User: The target is the crossover junction endodeoxyribonuclease RuvC from Deinococcus radiodurans.

Target sequence: MRVLGIDPGLANLGLGLVEGDVRRAKHLYHVCLTTESAWLMPRRLQYLHEELTRLLTEYRPDAVAIEDQILRRQADVAFKVGQAFGVVQLACAQAGVPIHAYGPMQVKKSLVGTGRADKEQVIYMVKASLGIRELFNNHAADALALALTHLAHAPMQERSERLAAAGRAARTGDAPLRR

Starting binder: QDDEDDDTDEEVEDLLDRAVAAGPEAQRILFLYFFAALLLKNIKDNLRAFEASDKDTEADQKPLRKTVRFLRRMAKRRAKKLLEVIAAN

Folding the sequences together gives this model.
């Protein structure tokens, strides 16, 4: 499974790409896309959309992992973060790539054992687990952490979906239940 | 500190079946266990690659060994809690 993690932001949009499963992960790519406040807003959004579309076309991830806090706090989210999030959703919809949301405390607690982890602790654990020599950008590190989170969660999600589908089919009486 | 840290495909599937059957608390703890196990496996593989390289230094390897011990303890605690919750449900 190939997972693209996204830490959305207008000035800084973190991207991290991993491939693997629940048992192991390989780092493929990371970057932080940047835009300038001096650019007109349509140009900033166009740039982010163009770069995301290029990456989704080039790498063809099976899933996108994003921070859940943004989805739950749209009313309280800064205007700029909300627009970057909209670009991400549009690019993923156009590419046919599903989006999965994860809470920031869930990611930090899972990665370093505490929800109060600082930036250096998150960066270190990501670098150590993926064998990355140069990872200085916290947005890219957060994106990679989201991608790792999805690798660990995907088997549970897939199993739950299979059982839900089997339960619906059993109520209709026609599909055999198989392990 | 040996290959006992690594789950087989069969063990992963068994844990999935048992945690889903036991409910949301077991499922959350299984996720935490899988994450610790994933990180542990990856860091152990990176440490083996460093140890096999003539370019390795003790300063590069020591923090990784400390992190391996930390993650092994965390994975063991989460596995123990998971089995307790499964047995209770």
């Amino acid at each position: 499974m190939r997972v693209l993690g996204i830490d959305p932001g207008l000035a800084n949009l973190g991207l991290g790409l991993v491939e693997g499963d629940v048992r192991r992960a390989k780092h493929l790519y990371h970057v932080c896309l940047t835009t300038e406040s001096a650019w007109l807003m349509p140009r900033r959004l166009q740039y982010l959309h163009e770069e995301l579309t290029r990456l989704l076309t080039e790498y063809r991830p099976d899933a996108v992992a994003i921070e859940d806090q943004i989805l739950r706090r749209q009313a309280d989210v800064a205007f700029k973060v909300g627009q970057a999030f909209g670009v991400v959703q549009l690019a993923c919809a156009q590419a046919g790539v599903p989006i999965h949301a994860y809470g920031p405390m869930q990611v930090k607690k899972s990665l370093v054992g505490t929800g109060r982890a600082d930036k250096e602790q998150v960066i270190y654990m990501v670098k150590a687990s993926l064998g990355i020599r140069e990872l200085f950008n916290n947005h890219a590190a957060d994106a990679l952490a989201l991608a790792l989170t999805h690798l660990a969660h995907a088997p549970m999600q897939e199993r739950s979906e299979r059982l839900a589908a089997a339960g619906r089919a059993a109520r209709t009486g026609d599909a055999p239940l198989r392990r | 500190q040996d290959d006992e840290d690594d789950d087989t495909d069969e063990e992963v599937e068994d844990l999935l079946d048992r945690a889903v059957a036991a409910g949301p608390e077991a499922q959350r703890i299984l996720f935490l266990y899988f994450f610790a196990a994933l990180l542990l496996k990856n860091i152990k593989d990176n440490l083996r690659a460093f140890e096999a390289s003539d370019k390795d230094t003790e300063a590069d390897q020591k923090p990784l060994r400390k992190t391996v011990r930390f993650l092994r303890r965390m994975a063991k605690r989460r596995a123990k809690k998971l089995l307790e919750v499964i047995a209770a449900n």

All structures, and all verdicts on whether binding rises, falls or holds, are computed rather than measured.

Binder Leu32 touches target Ser110, Leu38 lies along target residues 22–25, and Asn42 hydrogen-bonds to the target backbone at Ala25 and Ser129. Is binding preserved in the L32Y/L38D/N42Y variant?

Expert: No, predicted binding is greatly reduced, and no reliable pose emerges. Putting a charge at a packing position while removing the asparagine's hydrogen bonds may be responsible.

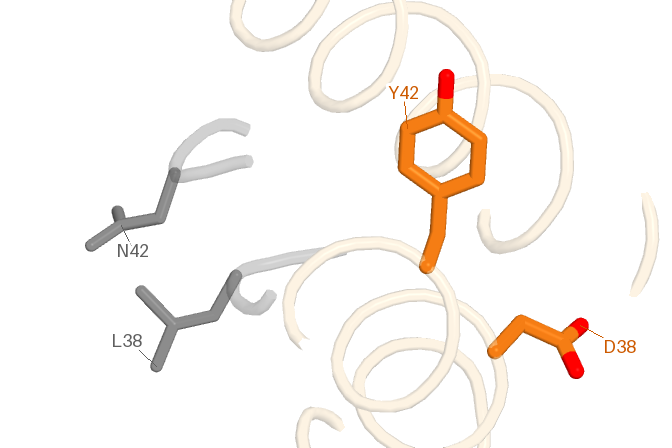
L38D/N42Y with the old binder overlaid on the new pose, old side chains gray and new ones orange; target residues, blue in close-ups, are too distant to appear. Each close-up shows one of several predicted models, with close polar atoms joined by dashes; the discussion ignores those that don't recur across predictions.

User: Binder Glu13 forms a salt bridge with target Arg159, Ala19 has no steady partner, and Leu32 touches target Ser110. Estimate whether E13Y/A19N/L32H improves, impairs, or maintains binding.

Expert: It likely impairs binding severely. The binder cannot be placed with confidence, so the missing charge pair is only one possible cause.

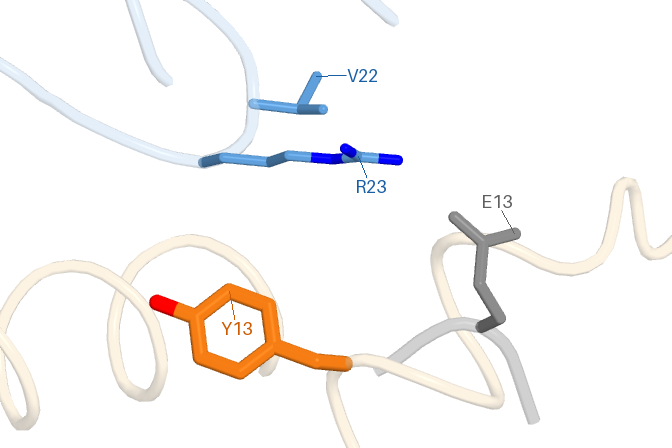
E13Y with target Val22 and Arg23, the old binder overlaid on the new pose.

User: Binder Ile43 touches target Ala128 and Ser129, Leu64 meets target Ala128, and Phe70 rests on target Val112. I only have budget for variants that improve binding. Does I43V/L64Y/F70Y qualify?

Expert: It qualifies; predicted binding goes up, making this the best design so far. Binder Val43 and Tyr64 keep those partners, while Tyr70 hydrogen-bonds to the backbone of target Val112. That bond may help, though no mutation is isolated.

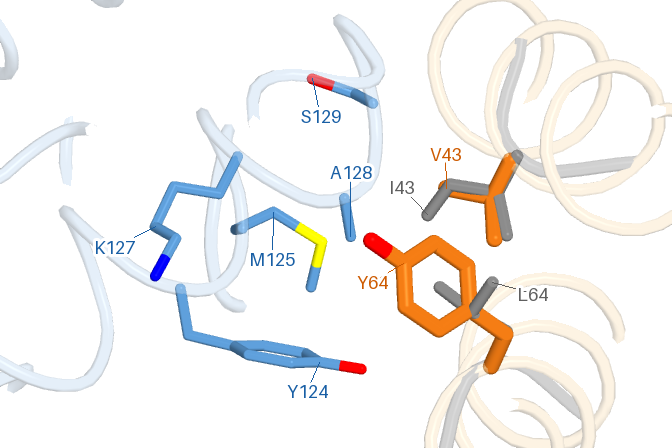
I43V/L64Y with target Tyr124, Ala128 and Ser129.

User: Binder Glu13 and Asp17 pair with target Arg159, and Asp56 with target Arg133. Could E13D/D17Q/D56E weaken the interaction?

Expert: Yes, it is predicted to weaken it. Binder Asp13 and Glu56 keep their salt bridges, but Gln17 only grazes target Arg159, which may prefer two acidic partners.

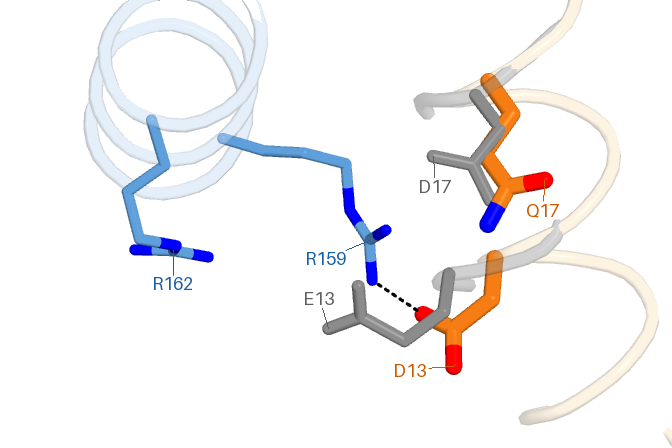
E13D/D17Q with target Arg159 and Arg162.

User: Binder Leu39 touches target Leu111, Asn42 bonds to target Ala25 and Ser129, and Tyr70 to target Val112. Is binding preserved in L39M/N42I/Y70V?

Expert: No, predicted binding falls sharply, with no dependable pose. Isoleucine and valine side chains cannot hydrogen-bond to the target backbone, a plausible cause.

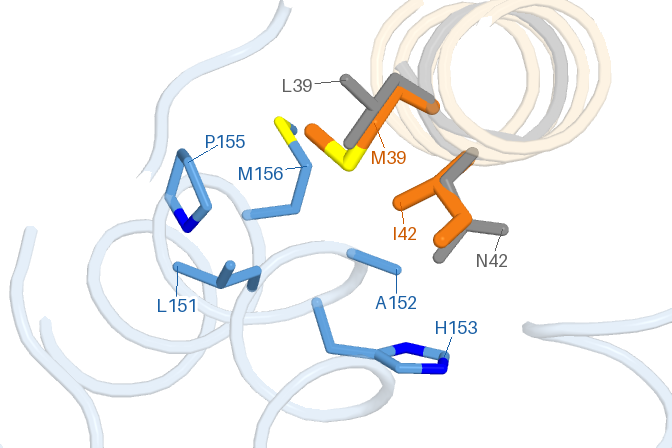
L39M/N42I with target Ala152, His153 and Met156, the old binder overlaid on the new pose.

User: Binder Thr8 grazes target Arg23, Glu13 pairs with target Arg159, and Leu38 covers target residues 22–25. What do you expect from T8Y/E13K/L38I?

Expert: It likely impairs binding. Binder Tyr8 bonds to the backbone of target Val22, Ile38 shifts toward target Leu151 and Ala152, and Lys13 has no steady contact. The arginine may repel the lysine.

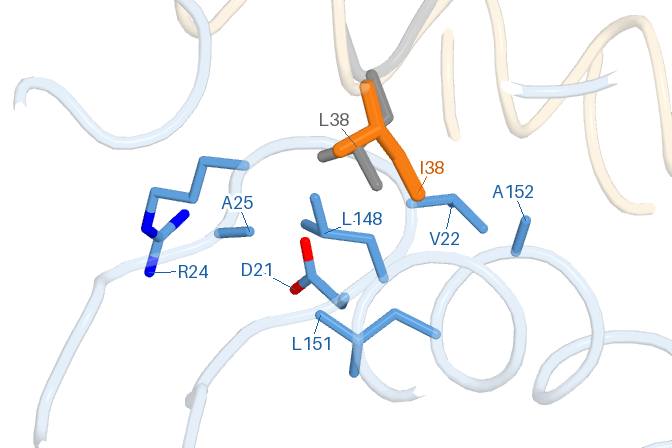
L38I with target Asp21, Val22, Leu151 and Ala152.

User: Binder Phe35 sits among target Ser110, Leu111, Leu148, Thr149 and Ala152, Leu38 covers target residues 22–25, and Phe50 meets target Arg133. Does F35H/L38W/F50E qualify as an improvement?

Expert: It doesn't; predicted binding drops steeply, and the pose is uncertain. Two more polar side chains and a bulky tryptophan may spoil the second helix's fit.

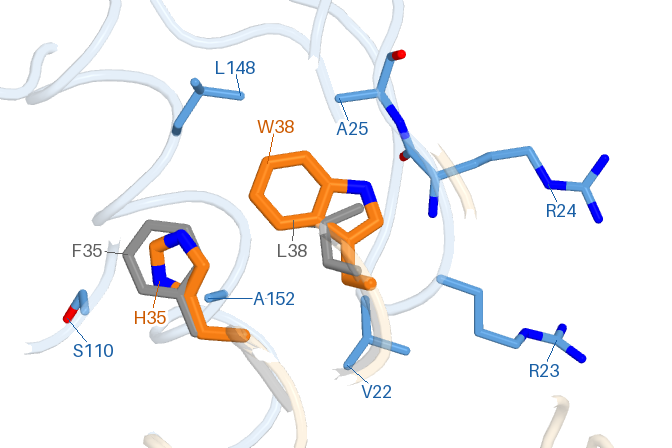
F35H/L38W with target Val22, Ala25, Ser110 and Leu148.

User: Binder Thr8 grazes target Arg23, Phe34 rests on target Val22, and Met74 skims target residues 110–113. Could T8D/F34L/M74R weaken the interaction?

Expert: Yes, weaker binding is expected. Binder Asp8 pairs with target Arg23, Leu34 still meets target Val22, and Arg74 bonds to the target backbone at 110–112. Losing the aromatic ring, along with binder Glu13's salt bridge, may outweigh the gains.

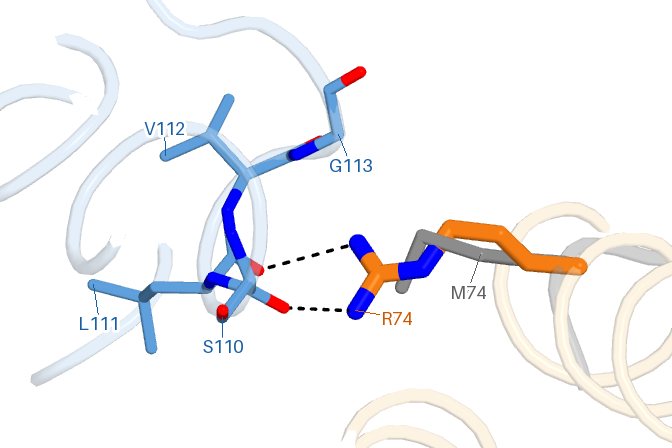
M74R with target Ser110, Leu111, Val112 and Gly113.

User: Binder Leu32 touches target Ser110, Val43 meets target Ala128 and Ser129, and Met74 skims target residues 110–113. Is binding preserved in L32H/V43L/M74W?

Expert: No, it is predicted to be much weaker. Binder His32 adds target Lys109, Leu43 loses target Ser129, and Trp74 bonds to the backbone of target Ser110. Two new rings may crowd that serine.

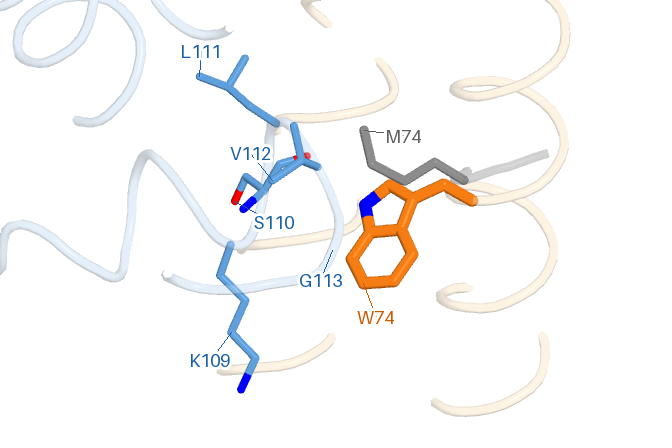
M74W with target Lys109 through Gly113.

User: Binder Phe31 and Phe35 lie against a patch including target Ser110, Thr149 and Ala152, and Pro63's backbone bonds to target Tyr124. Estimate the effect of F31N/F35A/P63R.

Expert: It likely improves binding, and becomes the best design so far. Binder Asn31 hydrogen-bonds to target His153, Ala35 touches target Ser110, and Arg63 rests on target Tyr124. Binder Phe34 now reaches target Ala152, so smaller neighbors may let the helix settle better.

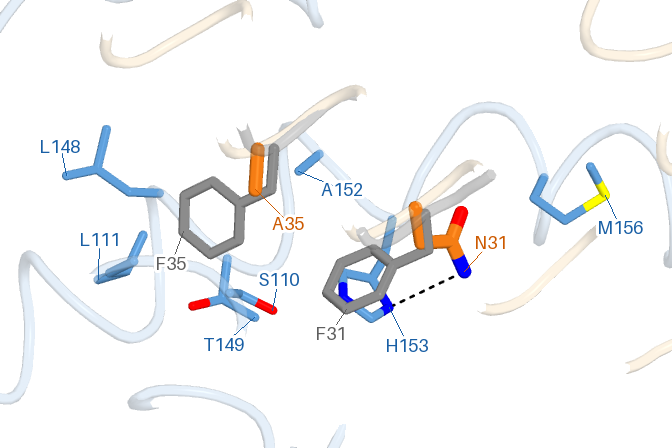
F31N/F35A with target Ser110, Ala152 and His153.

User: Binder Leu38 touches target Val22, Arg24 and Ala25, Asn42 bridges target Ala25 and Ser129, and Thr67 bonds to target Tyr124. Does L38I/N42Y/T67Q merit my budget?

Expert: It doesn't; computed binding is far weaker, without a trustworthy pose. Every Asn42 replacement so far has ended this way, suggesting its bridge matters, though other mutations always accompany it.

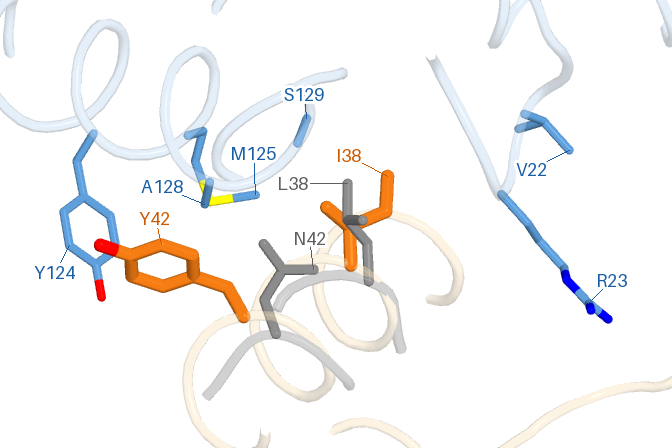
L38I/N42Y with target Val22, Tyr124 and Ser129, the old binder overlaid on the new pose.

User: In the binder's loops, Asp7 brushes target Arg23 and Lys55 brushes target Arg133, while binder Asp60 has no steady partner. Could D7V/K55E/D60L weaken the interaction?

Expert: Unlikely; it is predicted to strengthen it slightly, giving the best design so far. Binder Val7's backbone bonds to target Arg23, while binder Glu55 and Leu60 give target Arg133 a salt bridge and a nonpolar neighbor. That probably suits arginine's charged tip and hydrocarbon stem.

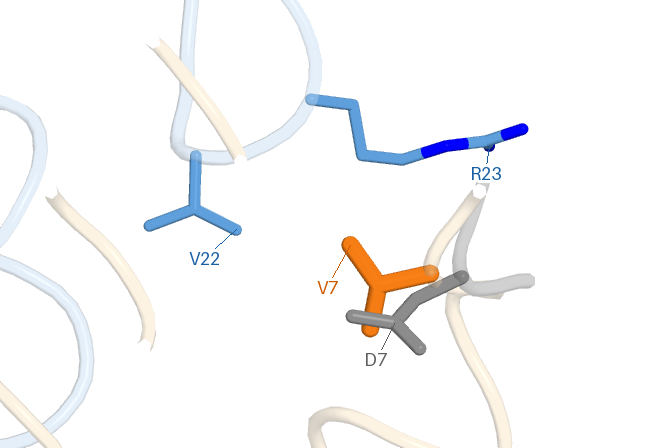
D7V with target Val22 and Arg23.

User: Binder Asn31 bonds to target His153, Phe34 spans target Val22, Ala152 and Pro155, and Ala35 touches target Ser110. Is binding preserved in N31L/F34L/A35M?

Expert: No, predicted binding is reduced. Binder Leu31 loses the hydrogen bond, Leu34 reaches only target Val22, and Met35 recovers the original phenylalanine's contacts. Refilling that space apparently fails to offset the losses.

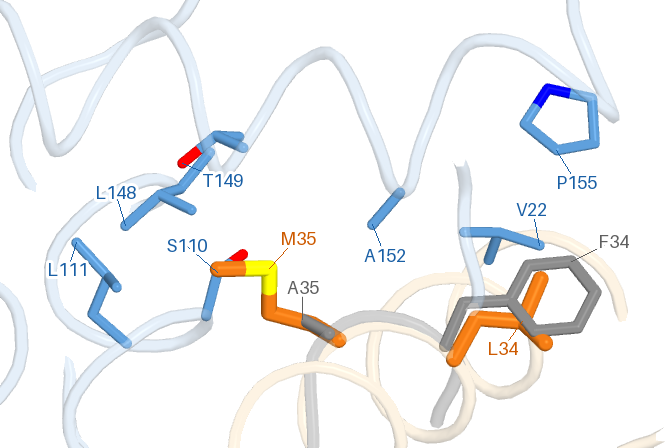
F34L/A35M with target Val22, Ser110, Leu148 and Ala152.

User: Binder Leu16 lies on target Pro155, Met156 and Arg159, Ala37 grazes target Val22, and Glu55 pairs with target Arg133. Would L16Y/A37L/E55G improve, impair, or maintain binding?

Expert: It likely impairs it slightly. Binder Tyr16 keeps the same partners, but Leu37 and Gly55 make no lasting contact. The lost salt bridge could explain the dip.

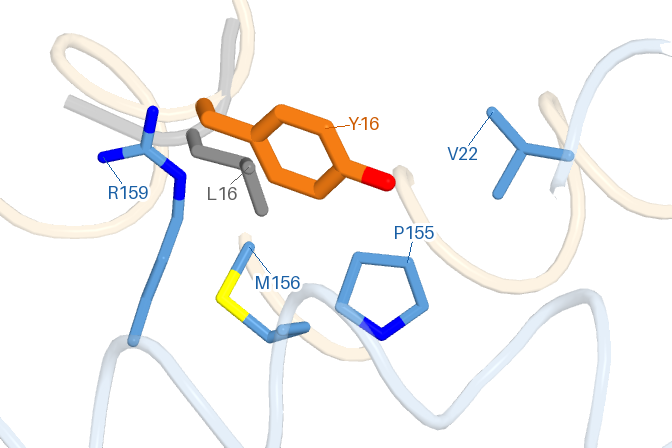
L16Y with target Pro155, Met156 and Arg159.

User: Binder Val7 bonds to target Arg23, Ala21 has no steady partner, and Thr57 brushes target Arg133. Does V7I/A21E/T57N qualify as an improvement?

Expert: It doesn't; predicted binding is flat. Binder Ile7 leans on target Arg23, while Glu21 and Asn57 hold no contact, suggesting these positions are peripheral.

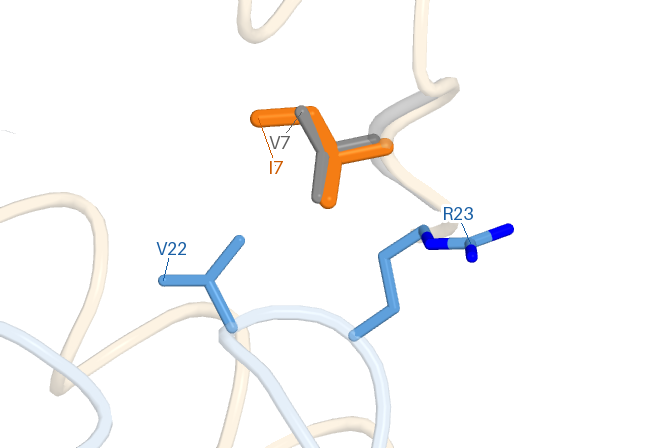
V7I with target Val22 and Arg23.

User: Binder Asn31 bonds to target His153 and Tyr70 to target Val112, while Leu71 touches target Met125. Could N31L/Y70L/L71F weaken the interaction?

Expert: Unlikely; it is expected to stay similar. Both hydrogen bonds go, but binder Leu31 touches target His153 and Met156, and Phe71 adds target Leu111 and Val112. The extra packing may compensate.

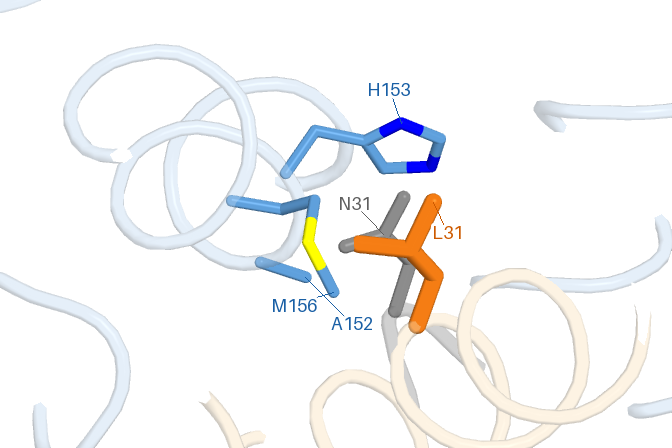
N31L with target Ala152, His153 and Met156.

User: Binder Val7 bonds to target Arg23, Thr57 brushes target Arg133, and Arg63 rests on target Tyr124. Is binding preserved in V7I/T57N/R63E?

Expert: Yes, predicted binding is essentially preserved. Binder Ile7 keeps the backbone bond, Asn57 has no steady partner, and Glu63 still meets target Tyr124, so charge seems unimportant there.

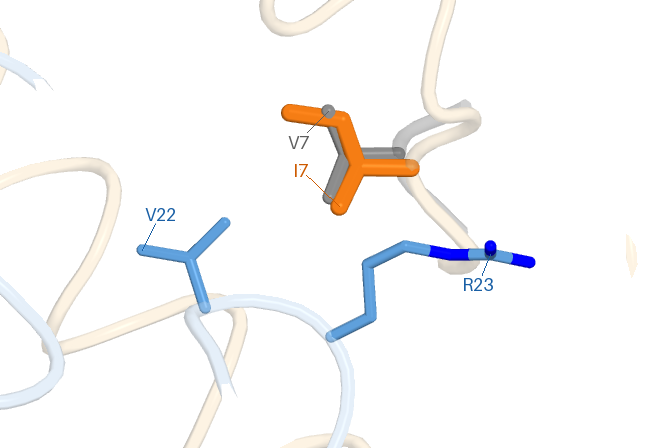
V7I beside target Val22 and Arg23.

User: Binder Phe34 spans target Val22, Ala152 and Pro155, Leu39 touches target Leu111 and Met125, and Met74 skims target Ser110, Val112 and Gly113. Estimate the effect of F34Y/L39N/M74Q.

Expert: It likely impairs binding. Binder Tyr34 keeps its partners, Asn39 hydrogen-bonds to target Ser110, Leu111 and Ser129, and Gln74 to target Val112. These bonds may not repay the cost of stripping water from polar groups.

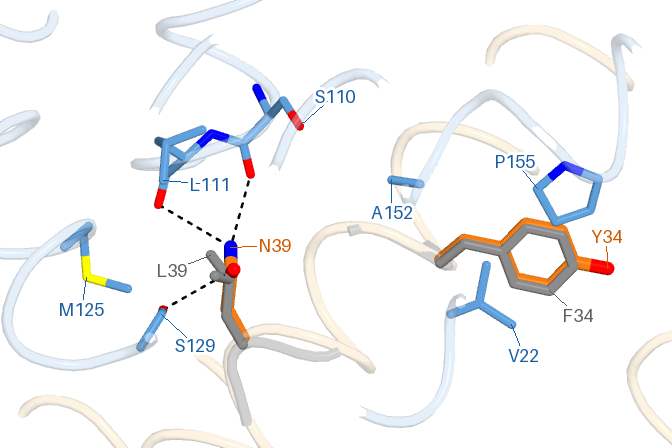
F34Y/L39N with target Val22, Leu111, Met125 and Ser129.

User: Binder Asn31 bonds to target His153, Leu38 touches target Val22, Arg24 and Ala25, and Asn46 bonds to the backbone of target Ala128 and Ser129. Does N31H/L38E/N46L merit my budget?

Expert: It doesn't; predicted binding plunges, leaving no convincing pose. Burying a charge and removing Asn46's hydrogen bonds are both plausible causes.

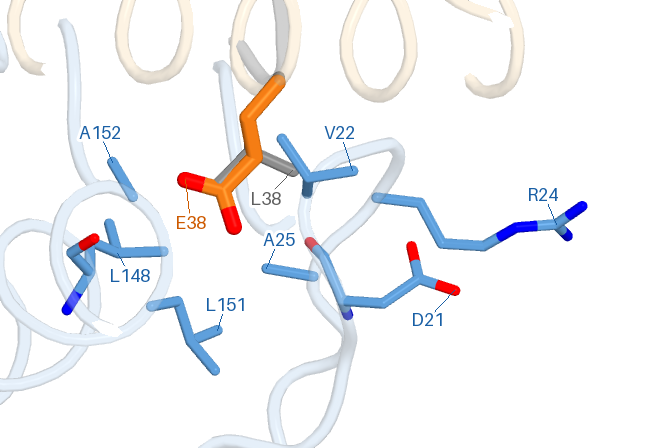
L38E with target Val22, Arg24, Ala25 and Leu151.

User: Which design is best overall?

Expert: The one carrying I43V/L64Y/F70Y, F31N/F35A/P63R and D7V/K55E/D60L, which is predicted to bind far better than the start.

Final sequence: QDDEDDVTDEEVEDLLDRAVAAGPEAQRILNLYFAAALLLKNVKDNLRAFEASDEDTEALQKRYRKTVRYLRRMAKRRAKKLLEVIAAN

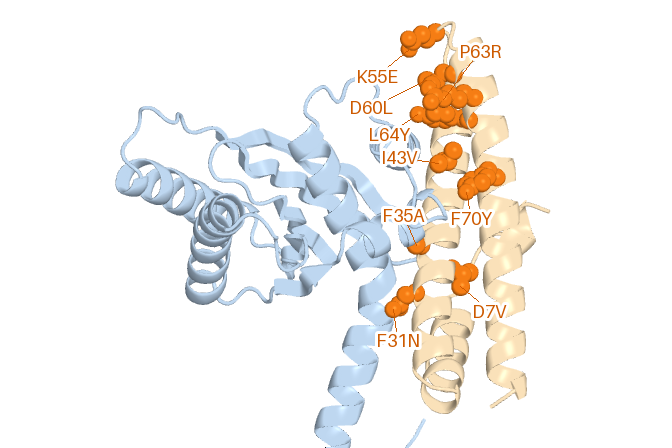
The final complex, with the target pale blue, the binder pale orange and side chains that differ from the start as orange spheres.

User: What does this target want from a binder?

Expert: Because mutations always come in groups, individual preferences are inferences. On the binder's second helix, the predictions favor Asn42 and Asn46, whose amides bond to the target backbone around Ala25 and Ser129. They also favor hydrophobic side chains nearby: Leu32 by target Ser110, Phe34 and Leu38 around target Val22, and Leu39 against target Leu111 and Met125. Binder positions 31 and 35 do well with asparagine and alanine in place of large rings.

At the edges, the predictions favor acids facing arginines: binder Glu13 and Asp17 for target Arg159 and, more tentatively, binder Glu55 beside Leu60 for target Arg133. The third helix covers target Val112, Tyr124 and Met125, with some freedom at binder positions 63, 70 and 71.

They disfavor replacing binder Asn42 or Leu38, putting rings at 32, shrinking Phe34, and exchanging Leu39 or Met74 for side chains that add hydrogen bonds.